# Designing a minibinder against BetI

The target is the transcriptional regulator BetI from Actinomycetes.

Target sequence: MPRINAATVGEHRAAQRRALLNAAREVLAEGTADIPSFGEIARRAGLARSSVYQYFNSRQDLLDALVEDSFPRWSQKLAEAMAEADGPAGRILAYVDANLILAADGEHAIAASLSQIAPGPKFDEKSRALHGDLVTPLLHTLQELGARDPAVTAELINAIVHTGVRQIERGTDPDQVRRSAGALVAPYAHDPS

Starting binder sequence: SALARRLRELLETAELSDPSDIQRATDRFFALLEANKDEAKKVFVDGDDDGGESAAQYALRVLHKKRPPGVSPSFVFFWFFFSFPFSLLEALSR

The predicted pose of the binder on its target:
Amino acid sequence: MPRINAATVGEHRAAQRRALLNAAREVLAEGTADIPSFGEIARRAGLARSSVYQYFNSRQDLLDALVEDSFPRWSQKLAEAMAEADGPAGRILAYVDANLILAADGEHAIAASLSQIAPGPKFDEKSRALHGDLVTPLLHTLQELGARDPAVTAELINAIVHTGVRQIERGTDPDQVRRSAGALVAPYAHDPS
Amino acid sequence: SALARRLRELLETAELSDPSDIQRATDRFFALLEANKDEAKKVFVDGDDDGGESAAQYALRVLHKKRPPGVSPSFVFFWFFFSFPFSLLEALSR
């Protein structure tokens, strides 16, 4: 019979590593410009500080893991929201709304913190991948919608998203921001002329 | 490279007193990259001999370091991130 303890040990280590990453993400979501301390992430994860070194050899190792975790999560959540939308008008509205939901969940604050504390090849690779994952579908959707100048329109839509993210970070009710942003974009999305 | 050096000088000499200064510096940075598309992927994405940083890495580091009070880290990151010209995106994808 196979030994169940070996499979359980592997699952336990993965769960602890995930817990440490989630704890670090919580610290970053609070908007700090400082590298999360191993003591603080251990405390939040319910682990001894010395145990953190079993999972991350250095602060840089932790930062690389955070970058590798955070940007693909953003891309996937956005892609899922757009894929479920009805038609190009729905996809543009989903793009706006999903970015504001991600801001409310702290994903924008995490990315901004990482850009300050974790610059490097891994950050560049993952942020470039995210940028392509956002820009290309938005541009294609605007072209399908019949936008006269898809690039300019994409920039205007991103300005609305950017401003909405700022409002959420300043404490405005995310549901109010989502409704307001949607109301500004919807007339265009349904009648681009 | 000469392009990498030009991009670094542009950011180093920029006076960043308010959000519009960050916007202008970013716009000039990407305009210079756009004017030099043949080198852009190497300089912007790949590391250069000078210091080992890509131009993208250098730009974010300097913009965050020189960020004026009252401008959030999110403004710096998202303005830089979303100001990337679509025409340049095509060139870098090749």
């Amino acid at each position: 019979m196979p030994r169940i303890n070996a499979a359980t040990v592997g699952e336990h280590r993965a769960a602890q590593r995930r817990a440490l990453l989630n704890a670090a993400r919580e610290v970053l979501a609070e908007g700090t410009a400082d590298i999360p301390s191993f003591g603080e992430i251990a405390r939040r994860a319910g682990l001894a500080r010395s145990s953190v070194y079993q999972y991350f050899n250095s602060r840089q190792d932790l930062l690389d893991a955070l970058v590798e975790d955070s940007f693909p999560r953003w891309s996937q959540k956005l892609a899922e929201a757009m894929a479920e939308a009805d038609g190009p008008a729905g996809r543009i509205l989903a793009y706006v709304d999903a970015n504001l939901i991600l801001a409310a969940d702290g994903e924008h604050a995490i990315a901004a913190s990482l850009s300050q504390i974790a610059p490097g090849p891994k950050f560049d690779e993952k942020s470039r991948a995210l940028h392509g994952d956002l820009v290309t579908p938005l541009l294609h959707t605007l072209q399908e919608l019949g936008a006269r100048d898809p690039a300019v329109t994409a920039e205007l839509i991103n300005a609305i998203v950017h401003t909405g993210v700022r409002q959420i970070e300043r404490g405005t009710d995310p549901d109010q921001v989502r409704r307001s942003a949607g109301a500004l974009v919807a007339p265009y999305a349904h009648d681009p002329s | 490279s000469a392009l990498a050096r030009r991009l670094r000088e542009l950011l180093e000499t920029a006076e960043l007193s308010d959000p519009s200064d960050i916007q202008r510096a970013t716009d000039r940075f990407f305009a210079l990259l756009e004017a030099n598309k043949d080198e852009a992927k190497k300089v912007f994405v790949d590391g250069d001999d000078d210091g080992g940083e890509s131009a993208a890495q250098y730009a974010l580091r300097v913009l965050h370091k020189k960020r004026p009070p009252g401008v959030s880290p999110s403004f710096v990151f998202f303005w830089f991130f979303f100001s990337f010209p679509f025409s340049l995106l095509e060139a870098l994808s090749r």

All structures and binding effects described here are computed predictions, not laboratory measurements.

1. The first variant makes the change F78V in binder helix 5, where Phe78 rests against target His108 and His162. It comes out behind the starting design in the prediction and is dropped. No reliable bound arrangement emerges, so the new contacts are unknown. Valine is probably too short to fill the ring's place, and its branched side chain is less suited to a helix.

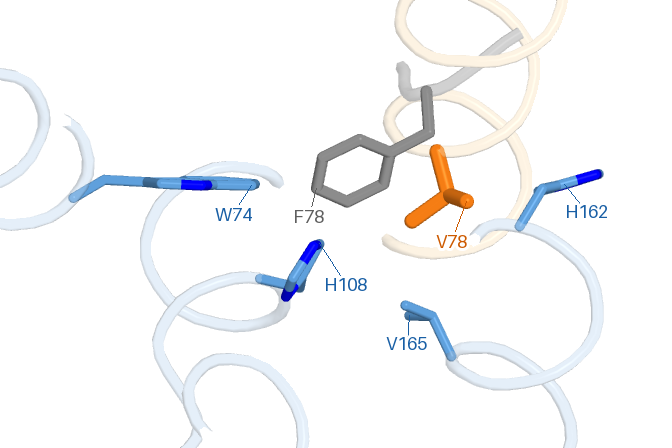
F78V, with the old side chain gray, the new one orange, and target Trp74, His108, His162 and Val165 blue. Here and below, any dashes link polar atoms that lie close in one sampled model; only those that persist from model to model count as bonds in the text.

2. R67S replaces a binder loop arginine that only brushes target Gln116. The prediction puts this variant behind, and Arg67 stays. The binder can no longer be placed with confidence. So faint a contact does not explain the loss, though arginine may contribute through its charge or by supporting the loop.

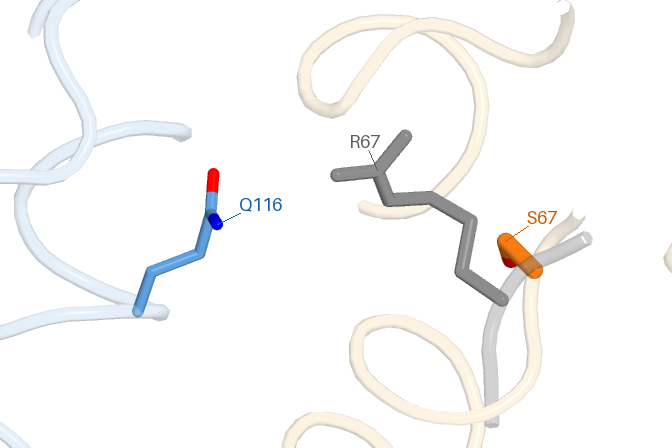
R67S beside target Gln116.

3. In binder helix 6, F86V alters a ring that lies against target Val135, Leu139, Ala151 and Ala154. The variant comes out about level and is not kept. Val86 retains these partners except Ala154, and adds contact with target Glu155, including a backbone hydrogen bond. This largely nonpolar patch seems to accept a smaller hydrophobic side chain.

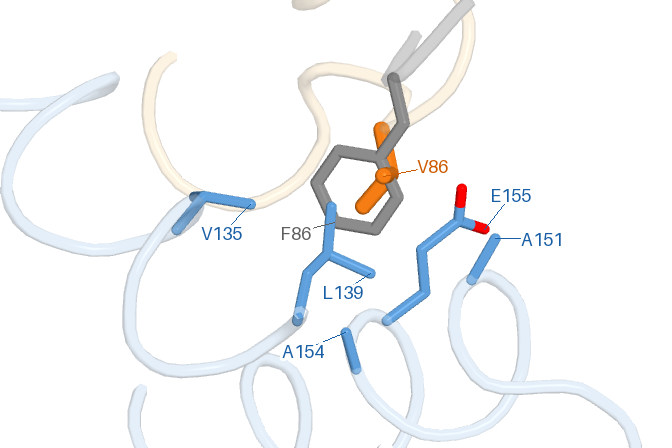
F86V with target Val135, Leu139, Ala151, Ala154 and Glu155.

4. F77H changes a helix 5 residue of the binder that nestles among target Phe71, Ala111, Ala112 and Ser115. It falls behind in the prediction, so Phe77 remains. The modelled complex is too uncertain to show new contacts. Histidine keeps a ring but is smaller and more polar, which likely suits this mostly hydrophobic surface poorly.

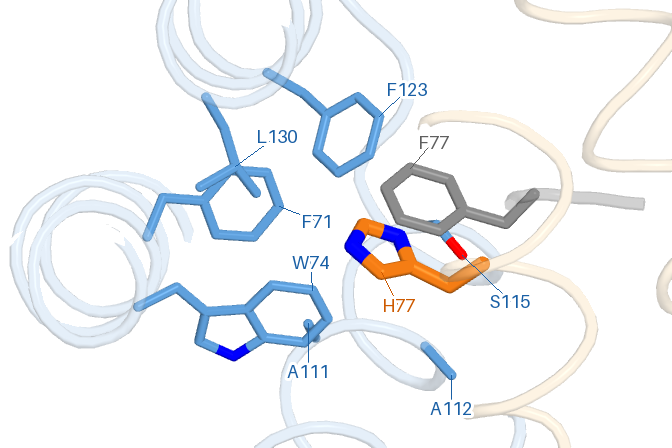
F77H among target Phe71, Ala111, Ala112, Ser115 and Phe123.

5. S74Y enlarges binder Ser74, which hydrogen-bonds from helix 5 to target Glu169. The starting design stays ahead of this variant. No dependable binding geometry is found. Tyrosine also carries a hydroxyl, but much farther from the backbone, so it may both miss the glutamate and crowd the interface.

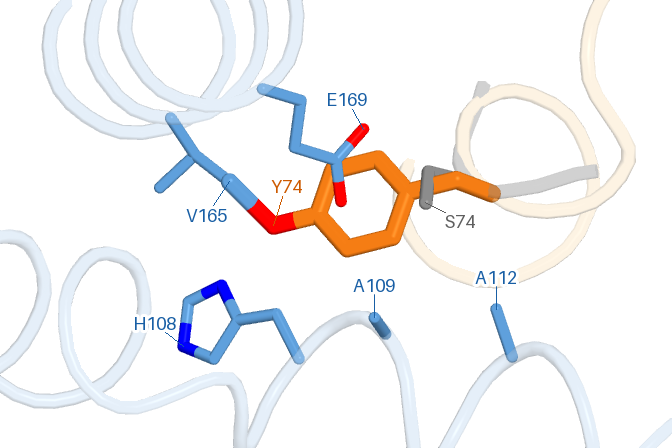
S74Y near target His108, Ala112, Val165 and Glu169.

6. H64T replaces a histidine in binder helix 4 that hydrogen-bonds to target Ser115 and leans on Gln116. The variant comes out behind and is set aside. Its position on the target is unresolved. Threonine can form hydrogen bonds, but plausibly lacks the reach to make this one.

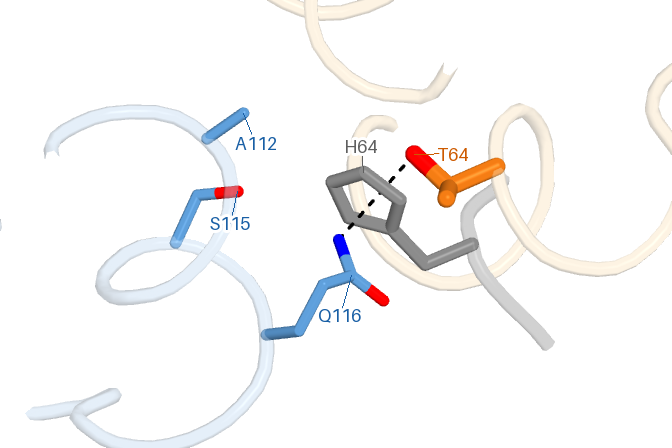
H64T with target Ala112, Ser115 and Gln116.

7. A56Q lengthens a residue in binder helix 4 that just grazes target Asp124. The variant comes out ahead in the prediction and becomes the best design so far. Gln56 lies against Asp124 and hydrogen-bonds to both it and target Ser127. Reaching these polar partners appears to outweigh the loss of binder Gln57's bond to the target Gly120 backbone and binder Phe82's contact with target Leu134.

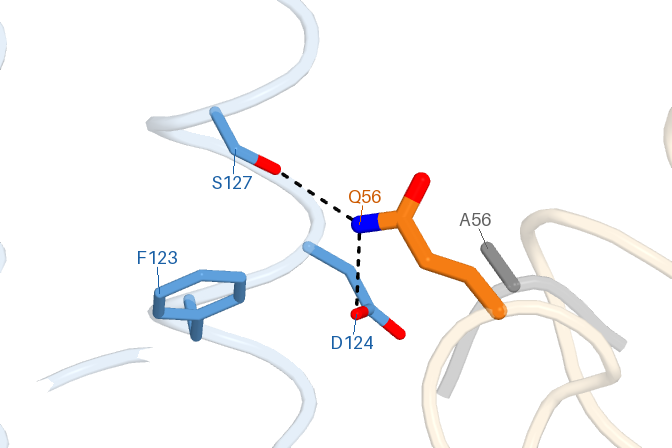
A56Q with target Phe123, Asp124 and Ser127.

8. Q57S shortens the neighboring binder residue, which touches target Gly120 and Asp124 and hydrogen-bonds to the latter. The prediction places it far ahead, and Q57S is carried forward with A56Q. Ser57 keeps the bond to Asp124, while binder Gln56 trades its own bond to Asp124 for one to target Arg128. Binder Phe75 loses contact with target His162. Serine may let the helix settle with less crowding, and it has less flexibility to give up on binding.

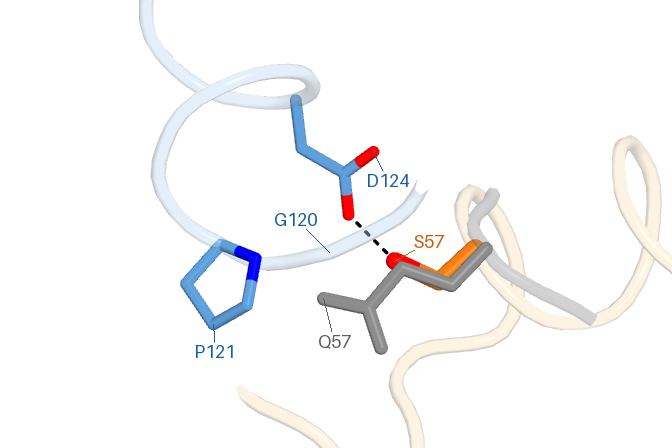
Q57S beside target Gly120, Pro121 and Asp124.

9. L89F puts a ring in binder helix 6, where Leu89 now only skims target His131, Gly132, Val135 and Thr136. The result is roughly a tie with the best design so far, which is retained. Phe89 sits more firmly against His131, Gly132 and Val135, yet the added contact brings no clear predicted benefit.

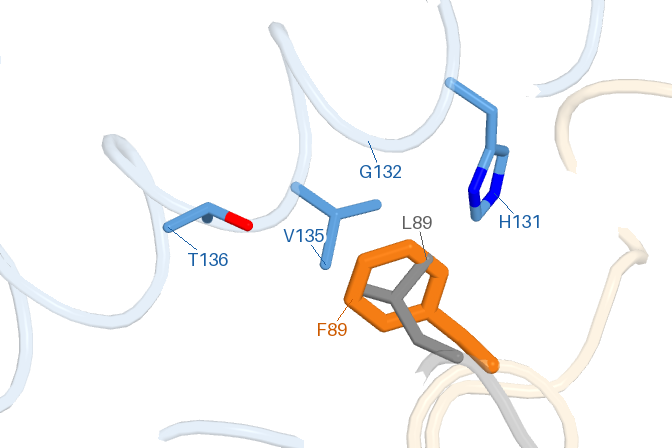
L89F with target His131, Gly132, Val135 and Thr136.

10. F84M changes a binder loop residue whose ring rests on target His131. This variant also comes out about even and is not adopted. Met84 scarcely reaches His131, but binder Leu89 now meets that histidine, and binder Ser57 adds a backbone hydrogen bond with target Asp124. These gains may offset the missing ring.

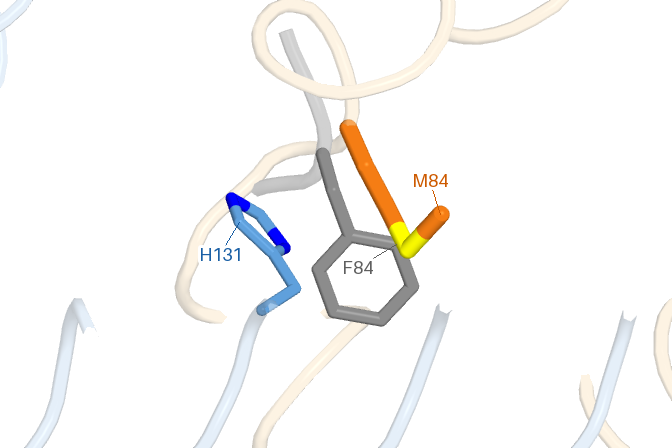
F84M next to target His131.

11. W79S and L89F are made together. Binder Trp79, in helix 5, has only glancing contact with target His162, as binder Leu89 does with the patch around target His131. The pair comes out ahead, and both changes join the best design so far. Ser79 still hardly meets His162, while Phe89 lies against target His131 and Gly132. Binder Phe75 regains His162, binder Phe84 adds a backbone hydrogen bond with His131, and binder Gln56 bonds to the target Asp124 backbone instead of Ser127. Since L89F alone was level, W79S seems to matter, by itself or with Phe89, perhaps because removing bulk lets nearby residues seat better.

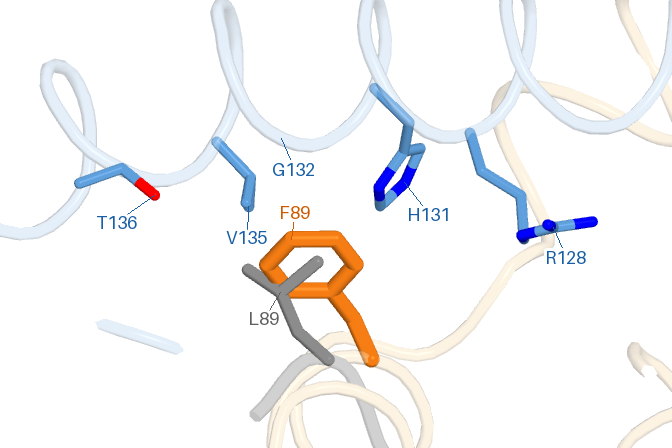
L89F in the paired variant, with target Arg128, His131, Gly132, Val135 and Thr136.

12. Q56P and H64R both fall in binder helix 4. Gln56 hydrogen-bonds to target Arg128 and the Asp124 backbone, while His64 bonds to target Ser115 and touches Gln116. The variant lands far behind in the prediction, and neither change is kept. Arg64 preserves the histidine's contacts and adds a bond to the Ser115 backbone, but Pro56 has no lasting partner. Binder Leu60 also loses target Phe123, and binder Phe84 loses its backbone bond with target His131. Proline, which disrupts helices, is a natural suspect, but this pair cannot separate the effects.

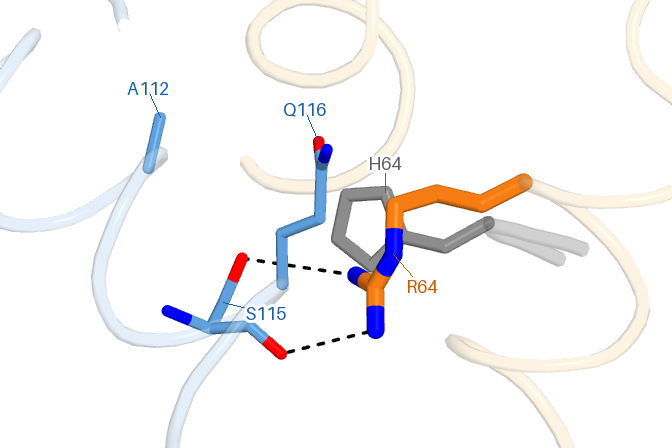
H64R in the paired variant, with target Ala112, Ser115 and Gln116.

13. P19E introduces a negative charge in binder helix 2, where Pro19 lightly touches target Arg166. The prediction is essentially unchanged, so Pro19 stays. Glu19 forms salt bridges with target Arg166 and Arg170. Their attraction may be cancelled by the cost of stripping water from the charged groups.

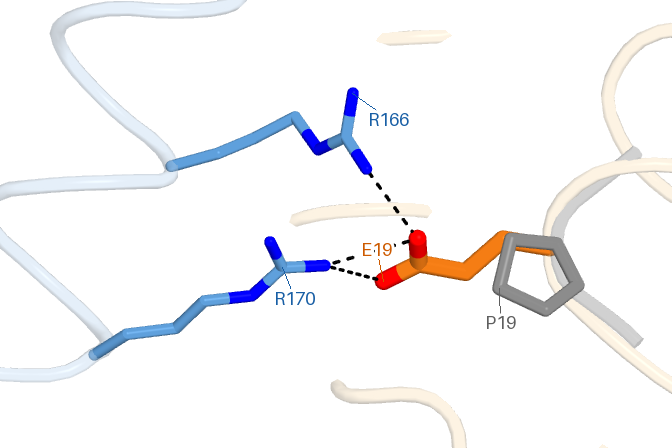
P19E with target Arg166 and Arg170.

14. Q56P is now made alone, replacing the binder glutamine that bonds to target Asp124 and Arg128. It comes out behind, and Gln56 is retained. Pro56 makes only faint contact with Asp124, and binder Phe84 again loses its backbone bond with target His131. Proline cannot donate hydrogen bonds and probably strains the helix. The setback is smaller than in variant 12, suggesting that H64R does additional harm, at least alongside proline.

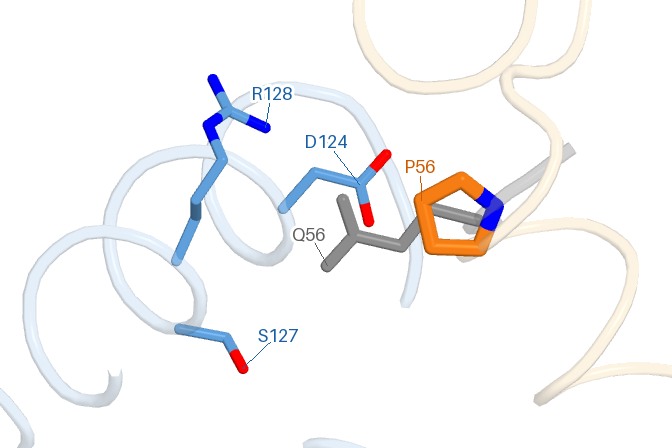
Q56P with target Asp124, Ser127 and Arg128.

15. F81L trims a ring in binder helix 5 that contacts target Leu130, His131 and Leu134. The variant runs about level with the best design so far and is not taken up. Leu81 loses Leu130 but holds His131 and Leu134, so hydrophobic bulk appears to matter more here than aromatic character.

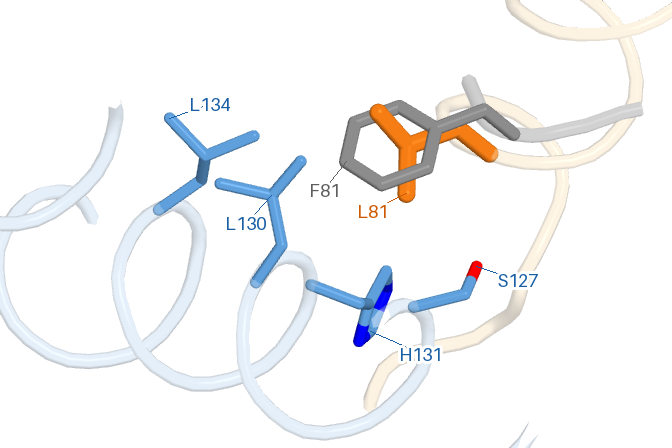
F81L with target Ser127, Leu130, His131 and Leu134.

The best design overall carries A56Q, Q57S, W79S and L89F. It comes out far ahead of the starting design in the prediction, with a confidently modelled interface.

Final binder sequence: SALARRLRELLETAELSDPSDIQRATDRFFALLEANKDEAKKVFVDGDDDGGESAQSYALRVLHKKRPPGVSPSFVFFSFFFSFPFSLFEALSR

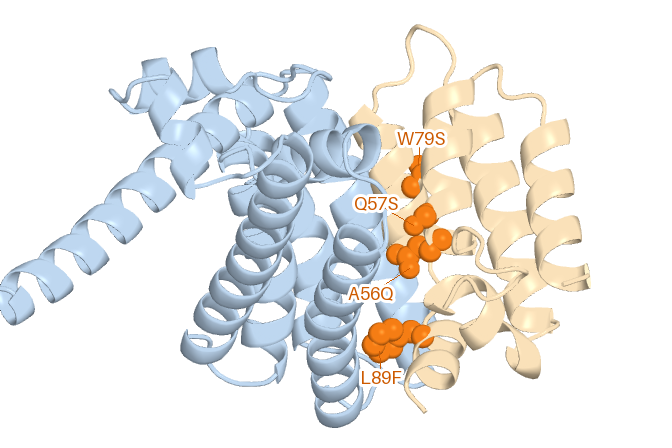
The whole final complex, with the target pale blue, the binder pale orange, and side chains that differ from the start as orange spheres.

Against BetI, the predictions favor a hydrophobic face on binder helix 5. Phe77 fits against target Ala111, Ala112, Ser115 and Phe123, and binder Phe78 against target Trp74, His108 and His162, with binder Phe75 and Phe82 extending the surface. Binder positions 81, 84 and 86 are more forgiving, accepting leucine, methionine and valine, respectively, in place of phenylalanine. Serine at 79 is favored in combination with phenylalanine at 89.

Around this face, the predictions favor polar side chains of suitable length: a glutamine at binder position 56 to reach target Asp124 and Arg128, a short serine at 57 for Asp124, histidine at 64 for target Ser115, and serine at 74 for target Glu169. Binder Arg67 is preferred to serine despite its faint contact, whereas added salt bridges from position 19 offer no clear gain. The changes to avoid in the binder, on these predictions, are proline at 56, threonine and possibly arginine at 64, a bulky tyrosine at 74, a polar histidine at 77 and a small valine at 78.